Side-chain changes in a minibinder for a DUF5606 domain-containing protein

The target is a DUF5606 domain-containing protein.

Target sequence: METILSIAGKPGLYKLVSRGKMNLIVEAIDATHRRQPAFATDKVTSLGDIAMYTTGDDVPLWQVLDNVAKKEGCKEASINYKKVSGKELRAYFKEVLPDFDEDRVHDSDIKKLLQWYNILVTNGYSDFKATLAPEEAESSEENKEQETEAAK

Starting binder sequence: QNYNGFPYRAEVRRERGFYVVRVRYRDKNGKLQIRDAKVAYYPPPGTVPVSLPMNIAPEYRDIIFDIARLEFLRYYRRNQ

Co-folded model of the target and the binder:
């Protein structure tokens, strides 16, 4: 599992390298591997913590990315999301997530998701559950969710 | 609650390994919107990653992000 970050105003994606006292040290997910600080004033988002609302239960972003990977054989998305009509874009996304909330999901959300997917697959990421999903085992450390809620 | 003239209500709770800020606000059509922002906590808190769900109208994303971060920091300071 890695922490993959998006930073407002900065292109592309970053992985978390380390935590300093007042900032994060992040590394660009591209050919440069450039490292830089992300300060408290930066708007930082963790992709592993993003959900997409559907007409049913919410779906974590890593599952949607995994669906794209399955459809595309872990290659860049076959759709030119920058140029196709919104209608075409939504038709593509319907194949990826049939239950997506068409009234609430914006075209820009789909485009961003596909942009992120392309960055990740072209930089060696292919298993989005393993990469992005939070630890889901009843971890040896965590003990059980019942314990934290019961004991008091 | 009010952030730069934007009325809202927010509640913060701790979960296993993260925090959730539930933000309630009314959109331009008067419809109540409820969104849960997931906050990754990195002590000591300098930079606070905030993850909003996709389904937020673009014109509200920045302000809801800012609200979630602010309310988390207030909660964190109170519960030190």
């Amino acid at each position: 599992m890695e922490t993959i970050l998006s930073i407002a105003g900065k292109p592309g994606l970053y992985k978390l390298v380390s935590r300093g006292k007042m900032n994060l040290i992040v590394e660009a997910i591209d050919a440069t591997h450039r490292r830089q600080p992300a300060f408290a004033t930066d708007k930082v988002t963790s992709l592993g913590d993003i959900a997409m609302y559907t007409t049913g239960d919410d779906v974590p972003l890593w599952q949607v990315l995994d669906n794209v990977a399955k459809k595309e054989g872990c290659k860049e998305a076959s759709i030119n999301y920058k140029k196709v009509s919104g209608k075409e874009l939504r038709a593509y996304f319907k194949e990826v997530l049939p239950d997506f909330d068409e009234d609430r999901v914006h075209d820009s959300d789909i485009k961003k998701l596909l942009q992120w997917y392309n960055i990740l697959v072209t930089n060696g990421y292919s298993d989005f559950k393993a990469t992005l999903a939070p630890e889901e085992a009843e971890s040896s450390e965590e003990n059980k969710e019942q314990e934290t809620e019961a004991a008091k | 609650q009010n952030y730069n003239g934007f009325p809202y209500r927010a509640e913060v709770r701790r979960e296993r390994g993260f925090y959730v800020v539930r933000v309630r606000y009314r959109d331009k059509n008067g419809k109540l919107q409820i969104r849960d922002a997931k906050v990754a906590y990195y002590p000591p808190p300098g930079t606070v990653p905030v993850s909003l769900p996709m389904n937020i109208a673009p014109e509200y994303r920045d302000i809801i992000f800012d609200i979630a971060r602010l309310e988390f920091l207030r909660y964190y300071r109170r519960n030190q």

Every structure and every effect on binding described here is a computed prediction, not a measurement.

The first trial is K38L, in strand 4 of the binder, where Lys38 forms a salt bridge with target Asp49. With this mutation, the binder is predicted to bind far worse than the starting design. The variant cannot be placed on the target with confidence, so its contacts are unknown. Losing the positive charge opposite Asp49 is the likely cause. The starting design remains the template, the best design so far.

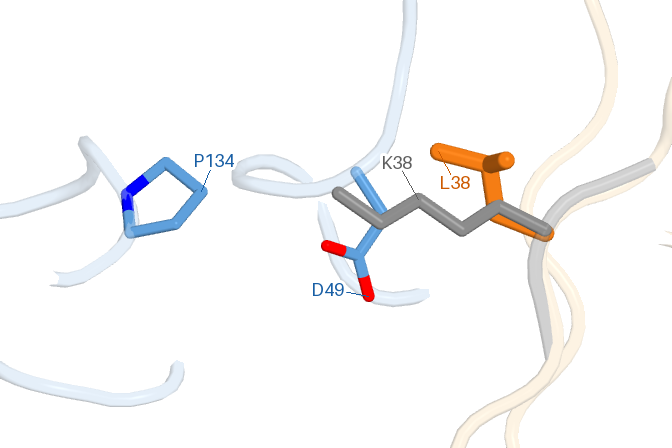
K38L laid onto the earlier pose near target Asp49 and Pro134, with the old side chain gray, the new one orange and target residues blue. These views use one predicted model apiece and draw its polar contacts as dashes; the text follows the consensus of the predictions, so the two can differ.

Further along strand 4, Y41F changes a tyrosine that only grazes target Arg19. Versus the template, the variant is predicted to be a much weaker binder. Phenylalanine also grazes Arg19, but the binder shifts and its Pro53 leaves target Tyr53. The local contacts do not explain why removing a hydroxyl matters so much.

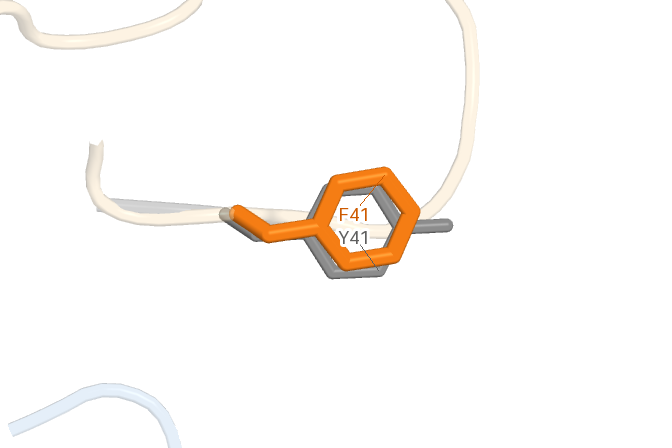
Y41F, with no target residue close enough to draw.

P49V replaces a strand 5 proline that rests against target Val44. Predicted affinity goes up sharply. Val49 touches target Val44, Thr45 and Ser46, and binder Pro45 gains contact with target Asn23 and Leu24, although binder Thr47 loses its hold on target Ala38 and Phe39. Valine suits a strand better than proline does, which probably helps this segment lie along the target's strand. This variant becomes the template.

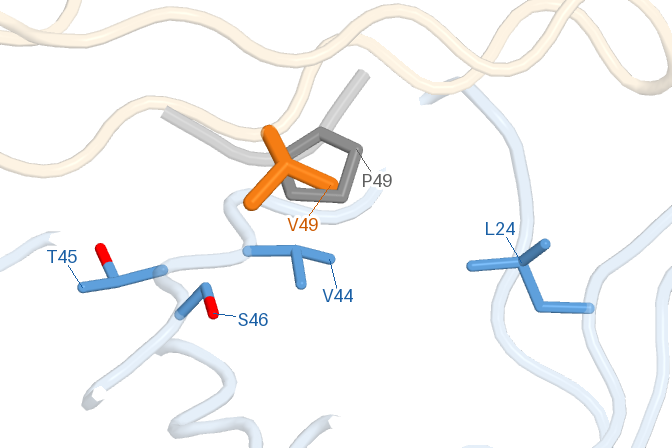
P49V beside target Leu24, Val44, Thr45 and Ser46.

The next trial models P44I, at a loop proline that touches target Lys21 and hydrogen bonds through its backbone to target Arg19. The mutation appears to leave predicted binding about the same. Isoleucine keeps the Lys21 contact without the hydrogen bond, suggesting that this bond is dispensable. The template keeps proline.

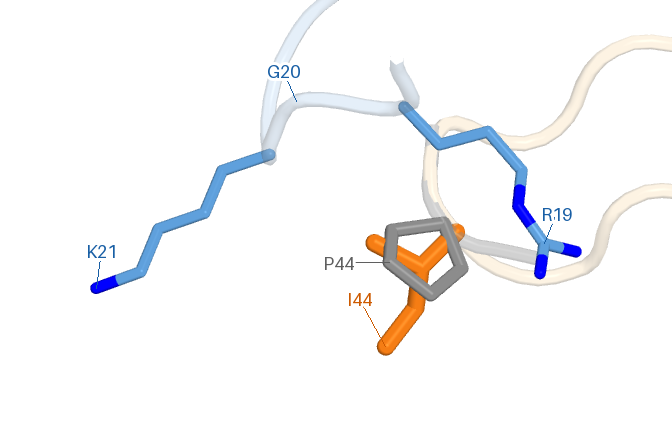
P44I beside target Arg19, Gly20 and Lys21.

P53I alters another loop proline, which leans on target Tyr53. In the prediction, the binder ends up binding far worse. Isoleucine retains that contact and even adds target Ala51. The cost may come from losing proline's backbone constraint next to binder Met54, whose backbone pairs with that of Ala51.

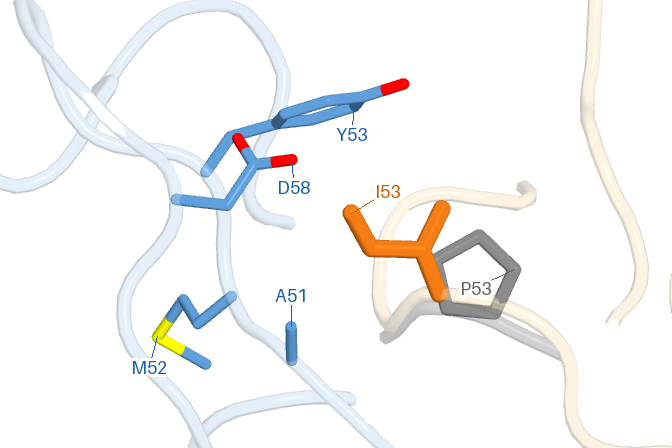
P53I beside target Ala51, Met52, Tyr53 and Asp58.

P53W exchanges the same proline, against target Tyr53, for a large aromatic residue. Versus the template, this variant is expected to be the weaker binder. Tryptophan reaches target Ala51, Tyr53 and Asp58. Both replacements touch more of the target yet fare worse, so loop shape may count for more here than contact area.

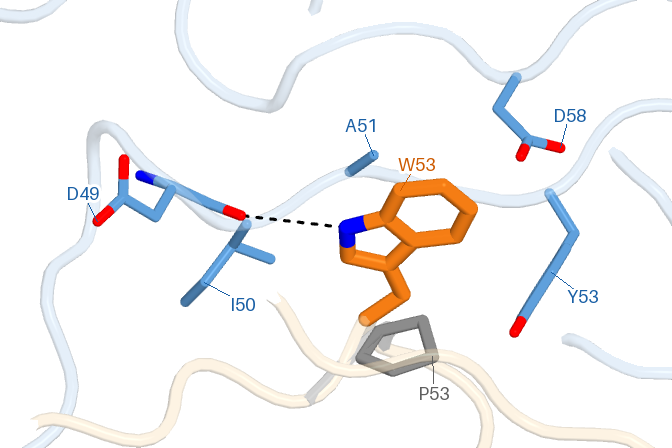
P53W among target Asp49, Ile50, Ala51, Tyr53 and Asp58.

Back in strand 4, A40R lengthens an alanine that has no lasting contact with the target. Predicted affinity goes up. Arg40 forms a salt bridge with target Asp49, and binder Lys38 gains one with target Glu136. Extra positive charge seems to suit this acidic patch, and Arg40 joins Val49 in the template.

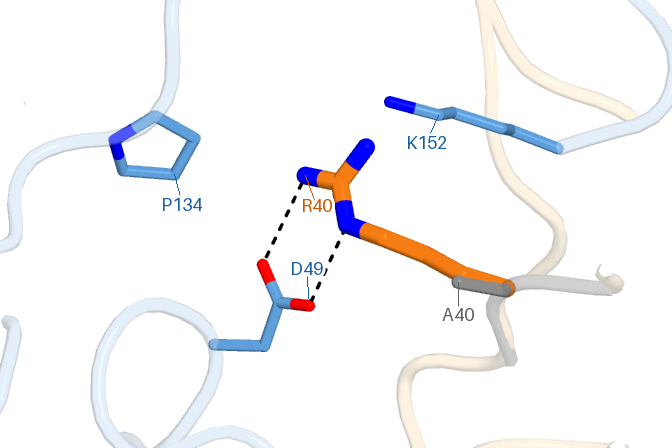
A40R near target Asp49, Pro134 and Lys152.

R40D reverses the charge of that arginine, now paired with target Asp49. As modeled, it appears to impair binding severely. Asp40 places a negative charge close to Asp49, so repulsion probably replaces attraction. The order at this position fits simple electrostatics, with the positive residue ahead of both the neutral and the negative one.

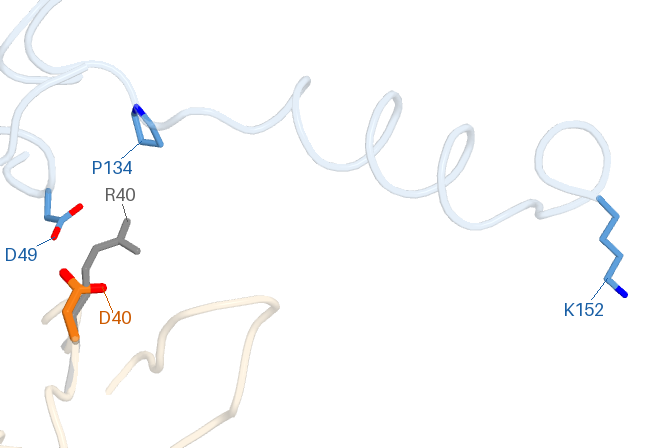
R40D near target Asp49, Pro134 and Lys152.

T47V swaps a hydroxyl for a methyl in strand 5, where the template's threonine touches target Leu24 and Val44. The binder is predicted to bind about as well as before. Valine keeps both contacts and adds target Phe39. Either small branched side chain seems adequate on this hydrophobic surface, and threonine stays.

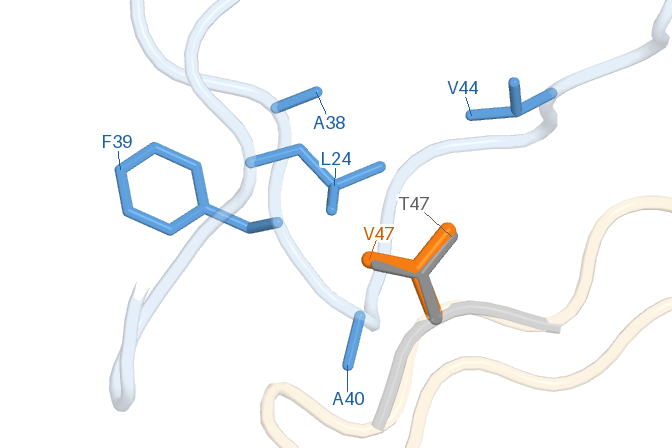
T47V beside target Leu24, Phe39 and Val44.

N55G removes a loop side chain that lies against target Tyr53, Arg104 and Val105. Versus the template, the variant is predicted to be the stronger binder. The Gly55 backbone hydrogen bonds to target Asp109, and binder Arg35 gains contact with Arg104, while binder Met54 leaves target Ile50. Glycine's small size and flexibility may let the loop settle more comfortably. Gly55 is carried forward.

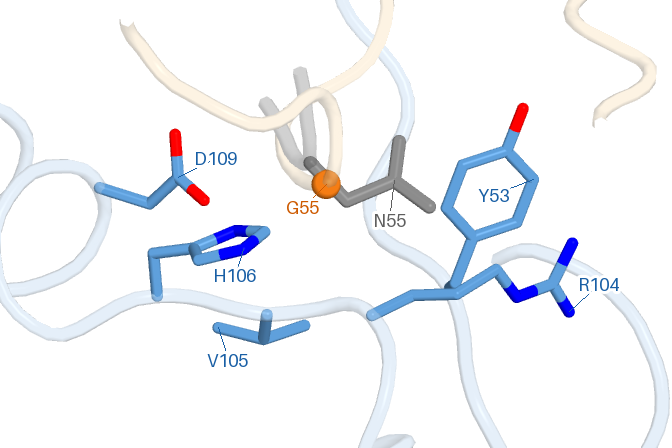
N55G among target Tyr53, Arg104, Val105, His106 and Asp109.

M54I changes the neighboring methionine, which nestles among target Met52, Leu61, Asp109, Lys112, Leu113 and Trp116. Predicted affinity stays about the same. Isoleucine touches target Ile50, Met52 and Asp109 and preserves the backbone pairing with target Ala51. Binder Gly55 loses its hydrogen bond, but new ones from binder Arg61 to target Ser108 and from binder Arg69 to the backbone of target Ala40 may compensate. Methionine is retained.

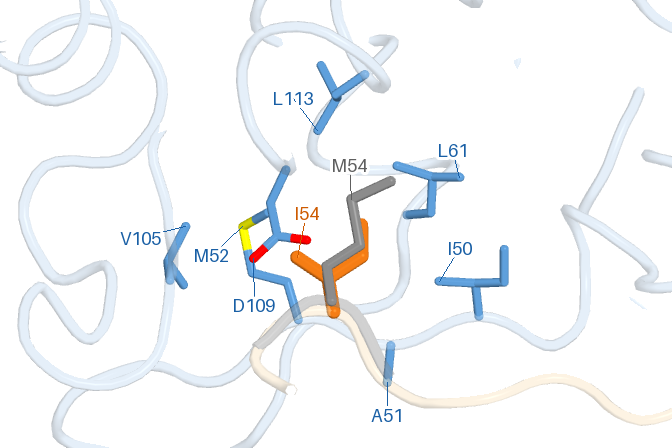
M54I among target Ile50, Ala51, Met52, Leu61, Asp109 and Leu113.

G55W puts tryptophan in place of the glycine whose backbone bonds to target Asp109. It appears to impair binding in the prediction. Trp55 contacts target Met52, Tyr53, Arg104 and Val105, but the Asp109 bond disappears and binder Arg35 parts from Tyr53 and Arg104. The bulky ring probably disturbs how the loop sits.

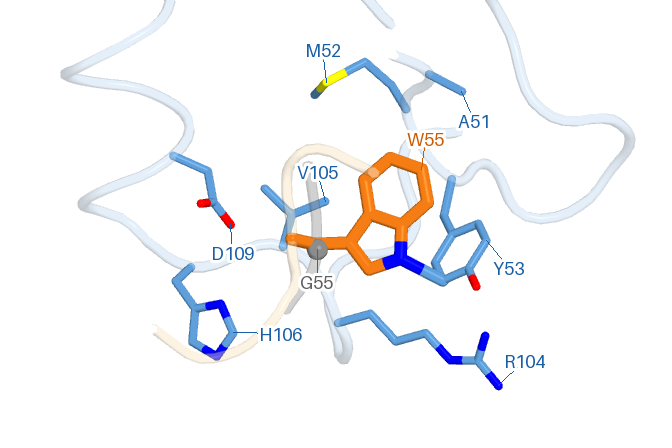
G55W among target Met52, Tyr53, Arg104, Val105 and Asp109.

G55H places a smaller, polar ring at the same glycine opposite target Asp109. The binder ends up with worse predicted binding. Histidine touches target Met52, Tyr53 and Arg104 and hydrogen bonds to the Tyr53 backbone, but the Asp109 bond is again absent. Asparagine, tryptophan and histidine all trail glycine, which suggests that a side chain here costs more than its contacts return.

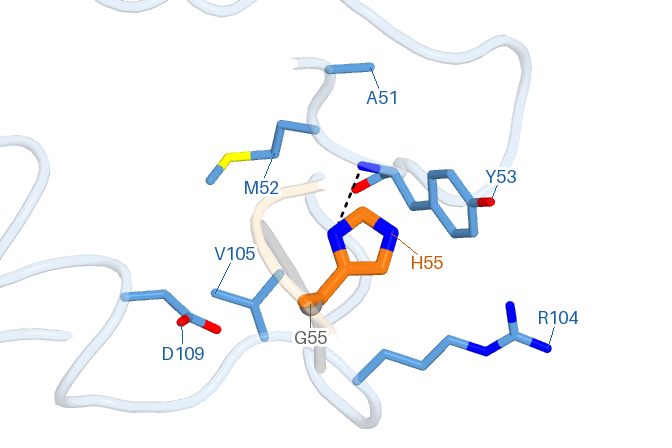
G55H among target Met52, Tyr53, Arg104 and Asp109.

In helix 1, P58L replaces a proline that touches target His106. Versus the template, the variant is expected to be an equally good binder. Leucine gives up His106 and merely brushes target Ser108, so the proline's contact probably contributes little. The template is unchanged.

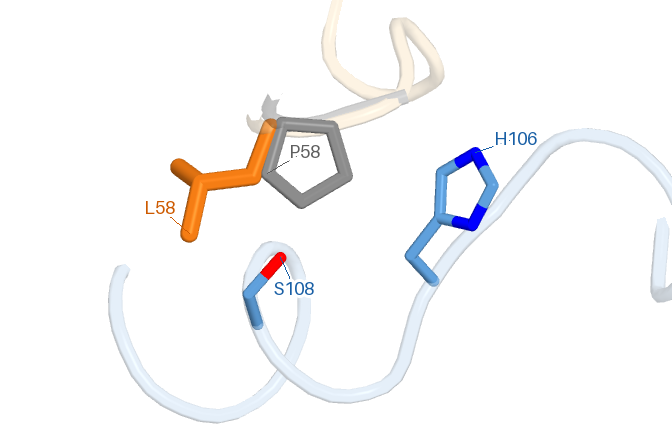
P58L near target His106 and Ser108.

V50I enlarges a strand 5 valine whose backbone hydrogen bonds to target Val44 and Thr45. Predicted affinity holds roughly steady. Isoleucine makes the same bonds, although binder Phe65 loses contact with Val44. This position seems to work through its backbone, which both strand-favoring residues support. Valine stays.

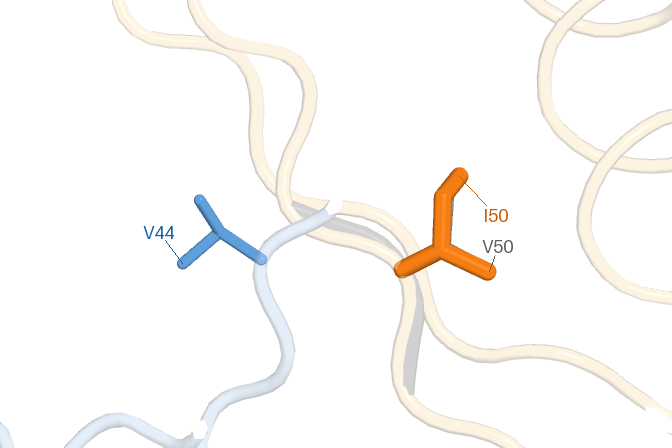
V50I beside target Val44.

L52I moves the branch point of a loop leucine that scarcely reaches target Ile50. As modeled, it appears to leave binding unaffected. Isoleucine's contact with Ile50 is just as marginal, which probably explains the tolerance, and a new hydrogen bond from binder Arg61 to target Ser108 brings no clear benefit. The mutation is not kept.

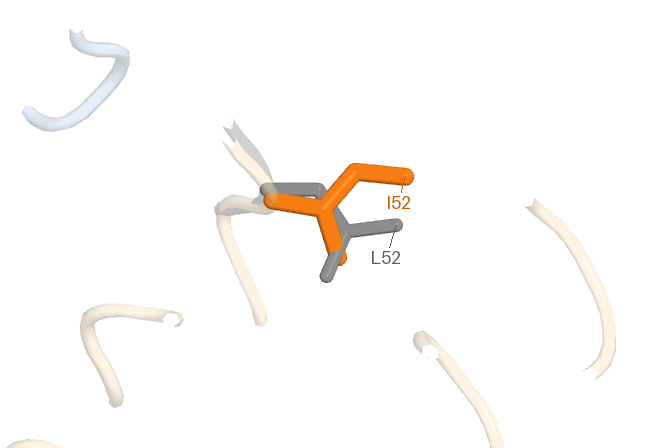
L52I, with no target residue near enough to show.

The best design of the series carries A40R, P49V and N55G. It is predicted to bind far better than the starting design, and its interface is modeled with confidence.

Final binder sequence: QNYNGFPYRAEVRRERGFYVVRVRYRDKNGKLQIRDAKVRYYPPPGTVVVSLPMGIAPEYRDIIFDIARLEFLRYYRRNQ

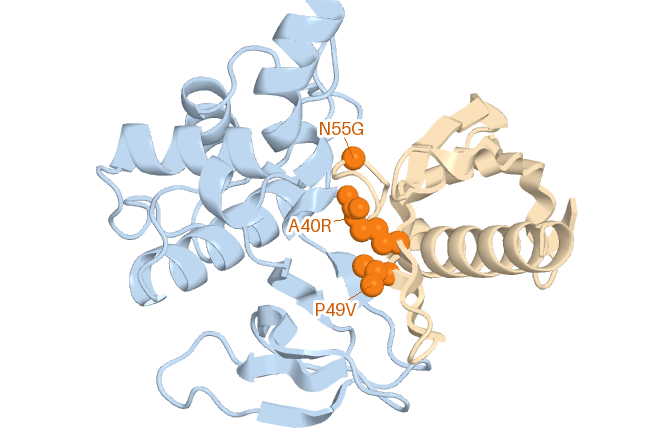
The final complex, with the target pale blue, the binder pale orange and the side chains that differ from the start as orange spheres.

The predictions favor a binder that lays strand 5 along target Val44 to Ser46, with valine rather than proline at binder position 49 and beta-branched residues tolerated at 47 and 50. They favor positive side chains at binder positions 38 and 40, facing target Asp49 and Glu136. In the loop after strand 5, they favor proline at 53, a hydrophobic residue such as methionine or isoleucine at 54, and glycine at 55, whose backbone can reach target Asp109. Binder positions 44, 52 and 58 accept the replacements tried without a clear gain.

The predictions disfavor removing the charge at binder position 38, placing an acid at 40, stripping the hydroxyl from Tyr41, and putting larger side chains at 53 or 55, even when those side chains touch more of the target.